The target is the calponin-homology (CH) domain of human calmin.

Target sequence: RKAIKALLAWVQRKTRKYGVAVQDFAGSWRSGLAFLAVIKAIDPSLVDMKQALENSTRENLEKAFSIAQDALHIPRLLEPEDIMVDTPDEQSIMTYVAQFLERFP

Starting nanobody, numbered sequentially along the chain: QVQLQESGGGLVQAGGSLRLSCAASERVISTGSAGWYRQAPGKEREFVATITREGGTGYADSVKGRFTISRDNAKNTVYLQMNSLKPEDTAVYYCAARTILAWELLSYWGQGTQVTVSS

Here is the predicted structure of the unmutated complex.
Amino acid sequence: RKAIKALLAWVQRKTRKYGVAVQDFAGSWRSGLAFLAVIKAIDPSLVDMKQALENSTRENLEKAFSIAQDALHIPRLLEPEDIMVDTPDEQSIMTYVAQFLERFP
Amino acid sequence: QVQLQESGGGLVQAGGSLRLSCAASERVISTGSAGWYRQAPGKEREFVATITREGGTGYADSVKGRFTISRDNAKNTVYLQMNSLKPEDTAVYYCAARTILAWELLSYWGQGTQVTVSS
Repeated sequence: RKAIKALLAWVQRKTRKYGVAVQDFAGSWRSGLAFLAVIKAIDPSLVDMKQALENSTRENLEKAFSIAQDALHIPRLLEPEDIMVDTPDEQSIMTYVAQFLERFP
Repeated sequence: QVQLQESGGGLVQAGGSLRLSCAASERVISTGSAGWYRQAPGKEREFVATITREGGTGYADSVKGRFTISRDNAKNTVYLQMNSLKPEDTAVYYCAARTILAWELLSYWGQGTQVTVSS
């Protein structure tokens, strides 16, 4: 529980200035913009948030997971299909996002 | 070795229905997400439907309202109910299961079952 709150706070700090509100580890991630915003906060050269607002959800998710793996060396634990559901699995998203905090505290 | 086995494919007239089943030899469906993909000749494999460990579902736009994914964790089986079938649904349908273990995504695929929808 305390680890969950710490991870959420960390994500909120990373994403707030890009206009992406993250309130959970489920529905807040469905558009793919939260993943891209975390990546951009770590390395601004990797993501164009303006372009992301124009892309489809599938494109944003694919880019996020590919960029995170290729540039940030975050193991690809999720596929777009895991997120493009009515209720994404919270534990899976938390497990994936926690890797960003671990490597880029 | 983990094996996924699809069944329920076949030939059906347009407007008809089929129910696909996918059973796993190990508990990989009940412990993770499972889904269905399809591949028509000369095309890339495409997503059809998925169900998460907690029961969340997602569908490709082309099948929404016509297809329903479900699962029975006691039987370690995932199902795809396909209604109002169209010739463009003709493809080999693959079952897949994914689970995260030890910081790695483990993916398992079935061998596929043919669905042919005649006009």

Every structure and binding outcome here is a computed prediction, not a measurement.

## Mutant 1: I100->L

We begin in the binder's CDR3 with I100->L, and predicted affinity is far lower than for the starting design, our first baseline. The isoleucine rests against target L77 and S92, whereas the leucine mutant has no reliably modeled binding position. The two side chains are isomers, so shape probably matters here.

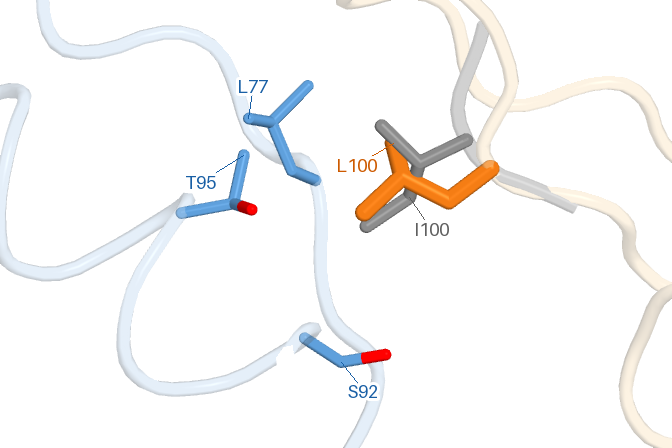
I100->L beside target L77, S92 and T95, with the old side chain gray, the new one orange and target residues blue. Here and below, any dashes link polar atoms that lie close in one sampled model; only those that persist from model to model count as bonds in the text.

## Mutant 2: L105->Y

L105->Y, also in CDR3, is predicted to weaken binding greatly. The leucine lies against target L77, but with tyrosine the complex becomes uncertain. A large ring with a polar tip may fit this hydrophobic spot poorly.

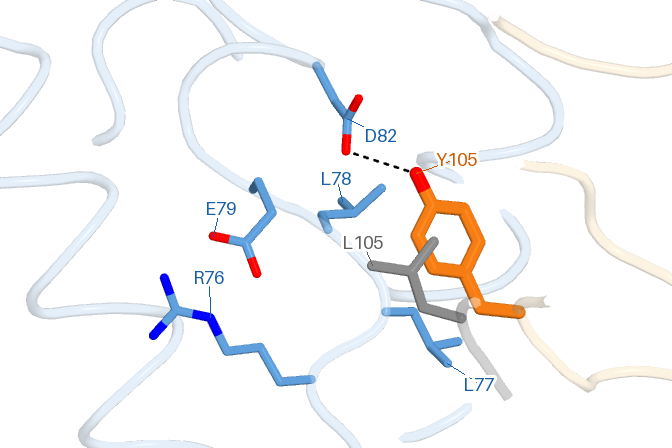
L105->Y with target R76 through E79 and D82.

## Mutant 3: T57->I and I100->N

Together, T57->I and I100->N score far below the baseline. In CDR2, T57 makes backbone hydrogen bonds with target D86, while the mutant cannot be placed with confidence. Polar asparagine seems a poor partner for target L77, though either mutation could be responsible.

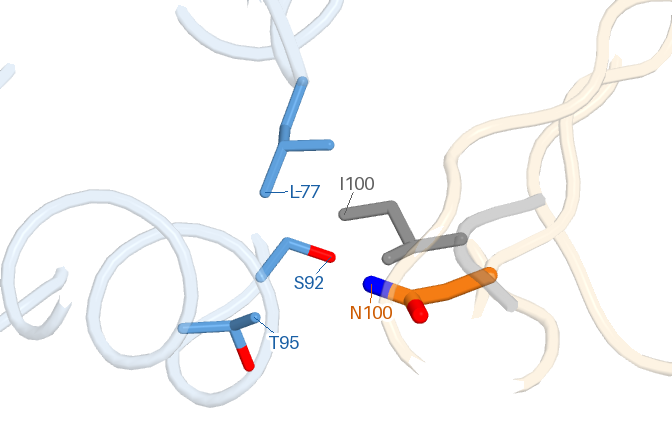
I100->N overlaid on the baseline pose, near target L77, S92 and T95.

## Mutant 4: W103->L

W103->L brings a predicted gain. The CDR3 tryptophan leans on target T95 and Q99, both in a helix, and leucine keeps only the Q99 contact. Contacts alone don't explain the gain, but perhaps the bulky ring is awkward to accommodate. L103 joins the baseline.

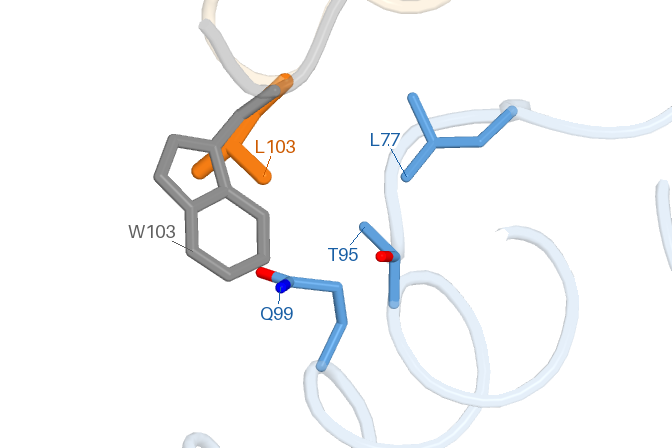
W103->L with target L77, T95 and Q99.

## Mutant 5: E54->S

Over in CDR2, E54->S is predicted to strengthen binding. Glutamate holds a negative charge close to target D89, which is also negative. Serine is neutral and forms a hydrogen bond to that aspartate, so relief of repulsion is a likely explanation. We carry S54 forward alongside L103.

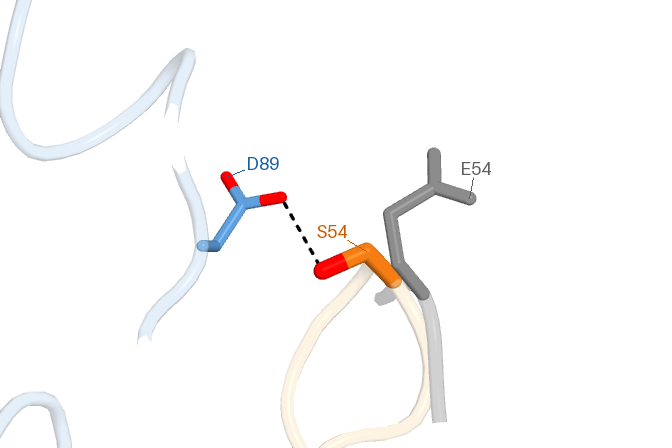
E54->S next to target D89.

## Mutant 6: R53->Y

Next door, R53->Y gives a predicted loss. Arginine touches target D89 and Q91 and forms a salt bridge with D89. Tyrosine still lies against D89, but the charge pairing and the Q91 contact are gone, which plausibly accounts for the cost.

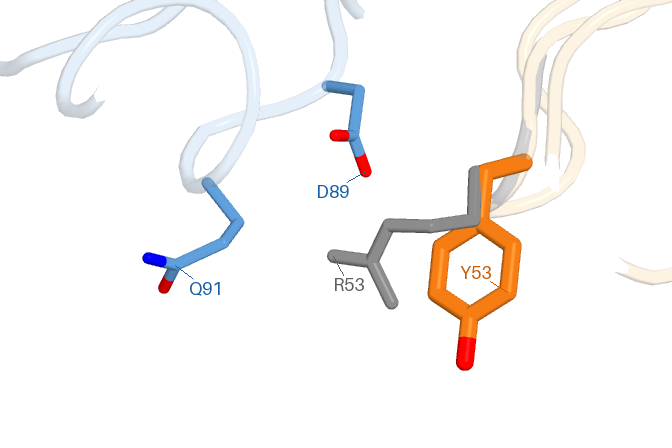
R53->Y with target D89 and Q91.

## Mutant 7: L103->S

With L103->S, predicted affinity is much lower. Leucine's packing against target Q99 gives way to glancing contacts with target P75, L77 and Q99. A polar hydroxyl may be poorly suited to this partly hydrophobic patch.

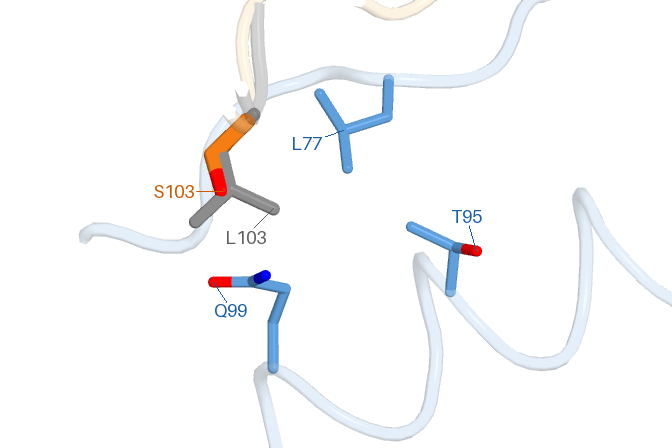
L103->S near target L77, T95 and Q99.

## Mutant 8: R53->Y and G58->Y

Combining R53->Y with G58->Y is computed to be strongly unfavorable. In the baseline, R53 pairs with target D89 and G58, also in CDR2, grazes target M84 and V85. The mutant yields no dependable arrangement. Since R53->Y alone costs less, the ring at position 58 probably adds its own penalty.

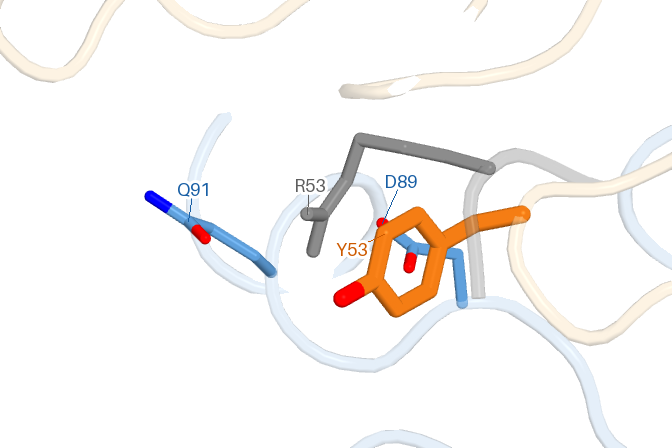
R53->Y in the double mutant, with target D89 and Q91.

## Mutant 9: L103->Q

L103->Q produces a large predicted loss. Leucine sits against target Q99, but the mutant's placement is too uncertain to tell us what glutamine touches. As with serine, added polarity may be the difficulty.

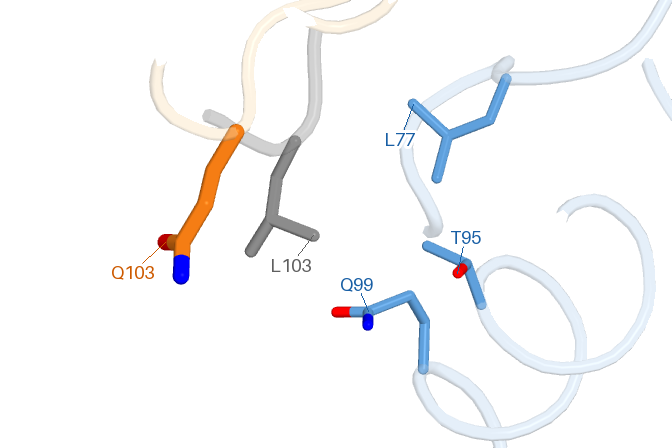
L103->Q overlaid on the baseline pose, with target L77, T95 and Q99.

## Mutant 10: T31->S and E104->R

T31->S with E104->R leaves predicted affinity about the same. Neither residue at position 31, in CDR1, makes steady contact, and position 104, in CDR3, only brushes target L77 before and after. That marginal role may be why even a charge reversal is tolerated. The baseline stays as it is.

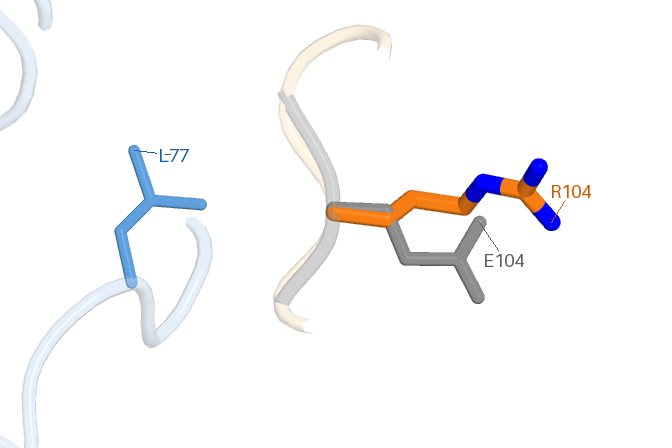
E104->R beside target L77.

## Mutant 11: T50->R and I100->D

The pair T50->R and I100->D is predicted to weaken binding sharply. T50, in CDR2, lightly touches target E81 and V85, and I100 meets target L77 and S92. No trustworthy complex emerges for the mutant. Arginine may crowd the interface, or aspartate may bury a charge against leucine, and we cannot separate the two.

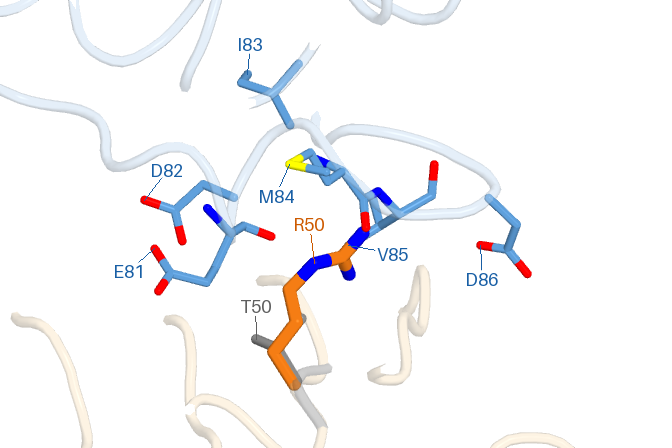
T50->R overlaid on the baseline pose, with target E81 through D86.

## Mutant 12: G58->M

G58->M scores far below the baseline. Where glycine only skims target M84 and V85, methionine presses against both and reaches target E81 too. The added contact doesn't explain a loss. Perhaps the CDR2 backbone needs glycine's flexibility, or the close approach that its small size allows.

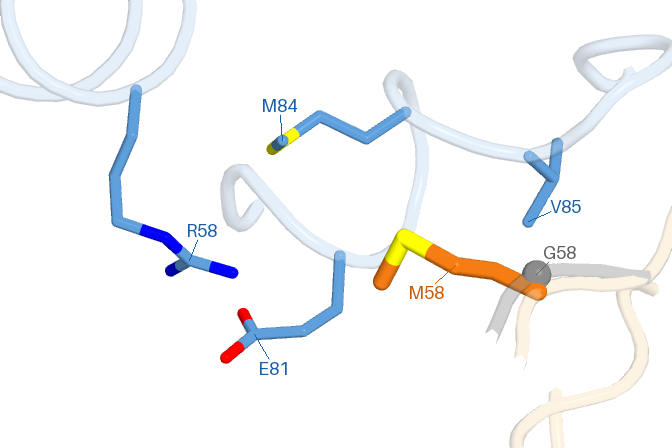
G58->M among target R58, E81, M84 and V85.

## Mutant 13: G56->I and L103->K

Predicted affinity falls steeply with G56->I and L103->K. G56, in CDR2, just reaches target V85, D86 and T87, and L103 contacts target Q99, but the mutant's binding position is unresolved. Lysine fits the pattern of polar residues faring poorly at 103, although bulk at 56 could matter as much.

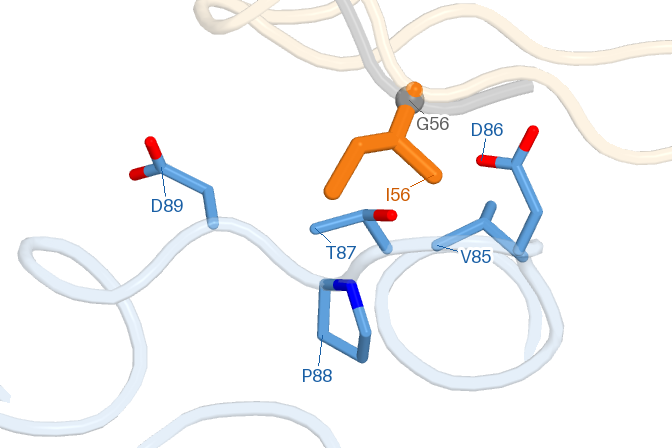
G56->I overlaid on the baseline pose, with target V85 through D89.

## Mutant 14: R53->I

R53->I is computed to be unfavorable. Like tyrosine, isoleucine stays in contact with target D89 while giving up the salt bridge and the contact with target Q91. Two quite different neutral side chains now suggest that arginine's charge and reach are what count.

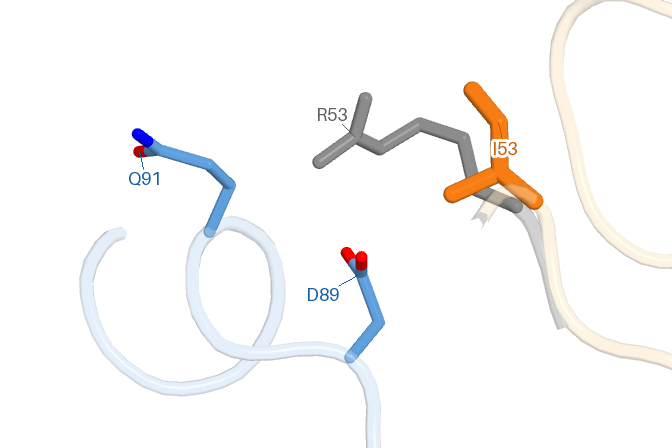
R53->I with target D89 and Q91.

## Mutant 15: R53->H and G58->V

For R53->H with G58->V, the predicted loss is large. The modeled complex is too doubtful for us to read new contacts. Histidine, shorter and mostly neutral, is unlikely to preserve the salt bridge to target D89, and valine adds bulk near target M84 and V85. Both may contribute.

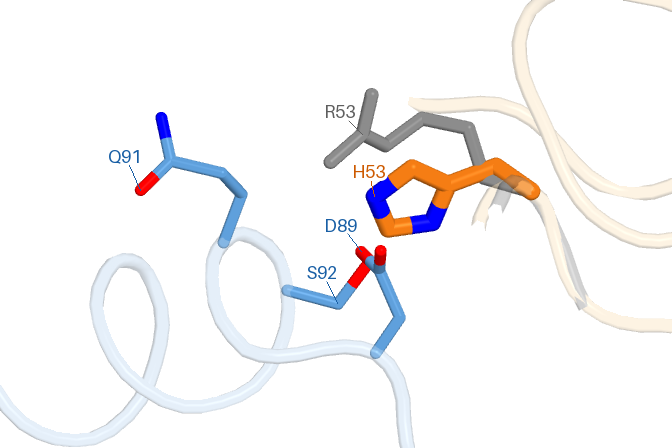
R53->H overlaid on the baseline pose, with target D89, Q91 and S92.

## Mutant 16: L103->G

L103->G scores about level with the baseline, which keeps its leucine. Glycine gives up the packing against target Q99 and merely grazes target P75 and L77, so that packing appears dispensable. Serine has similarly faint contacts yet fares far worse, a gap the contacts don't explain. Avoiding polar or very bulky side chains may matter more here than filling space.

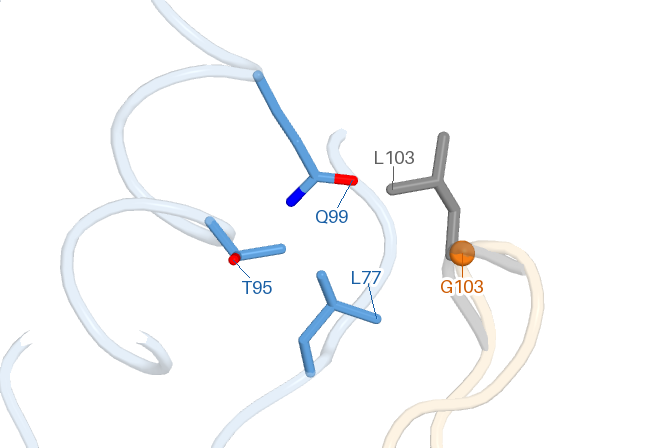
L103->G near target L77, T95 and Q99.

## Mutant 17: L105->I

L105->I makes predicted affinity much lower. Both isomers contact target L77, but the mutant loses a hydrogen bond elsewhere, between S33 in the binder's CDR1 and target D82. Branching nearer the backbone may shift how the binder sits. Taken with the tyrosine result, this suggests a preference for leucine's shape.

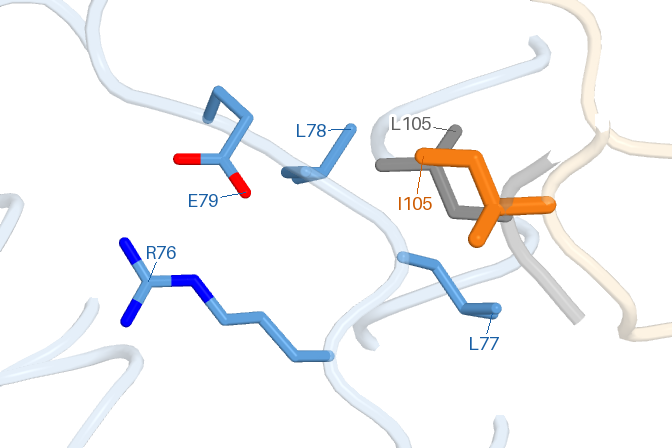
L105->I with target R76, L77, L78 and E79.

## Mutant 18: S54->V and T99->Q

With S54->V and T99->Q, predicted affinity is higher. Valine trades serine's hydrogen bond to target D89 for packing against it, while binder position 99, in CDR3, has no steady target contact in either form. Neither mutation is tested alone, so neither gets the credit, but the hydrogen bond appears unnecessary. Both enter the baseline.

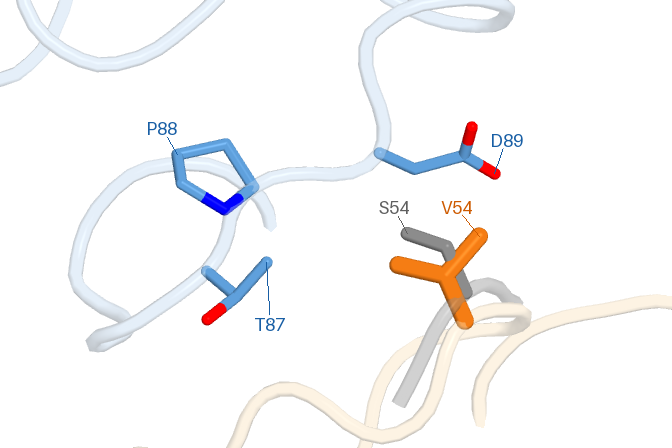
S54->V beside target T87, P88 and D89.

## Mutant 19: R53->P and I100->L

R53->P with I100->L is computed to be highly unfavorable. Proline still touches target D89, but lacks arginine's salt bridge to it and hydrogen bond to target Q91. Leucine keeps target L77 and exchanges target S92 for T95. The hydrogen bond from binder S33 to target D82 also disappears, suggesting a disturbance that spreads beyond the mutated sites.

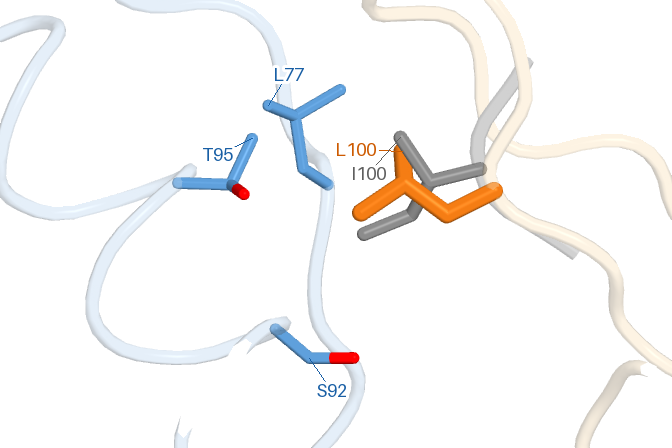
I100->L in the double mutant, with target L77, S92 and T95.

## What this target wants

The best design in the series carries W103->L, E54->V (by way of serine) and T99->Q. Its predicted affinity is far higher than the starting design's, and its interface is modeled with confidence.

Final sequence: QVQLQESGGGLVQAGGSLRLSCAASERVISTGSAGWYRQAPGKEREFVATITRVGGTGYADSVKGRFTISRDNAKNTVYLQMNSLKPEDTAVYYCAARQILALELLSYWGQGTQVTVSS

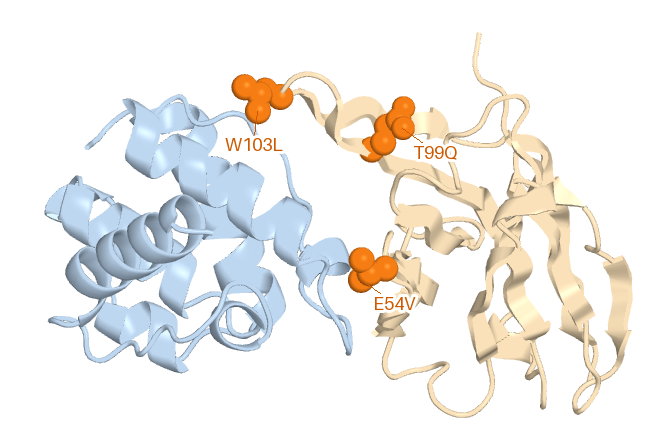
The final complex, with the target pale blue, the binder pale orange and side chains that differ from the start as orange spheres.

The predictions favor a binder that complements the target's acidic stretch from E79 to D89. Binder R53 and R98 form salt bridges with target D89 and D82, respectively. Binder S33 adds a hydrogen bond to target D82, and T57 holds target D86 through backbone hydrogen bonds. Around them, binder F47 and T50 rest against target E81, and T52 against target V85. Of these binder positions, only 53 is varied alone, and arginine is preferred.

At target L77, the predictions favor particular hydrophobic shapes: isoleucine at binder position 100 and leucine at 105. They also favor leucine or glycine at 103, glycine at 58, and a small neutral residue such as serine or valine at 54. They argue against a negative charge beside target D89, bulk at binder position 58, tryptophan or polar side chains at 103, and even swapping leucine and isoleucine at 100 or 105.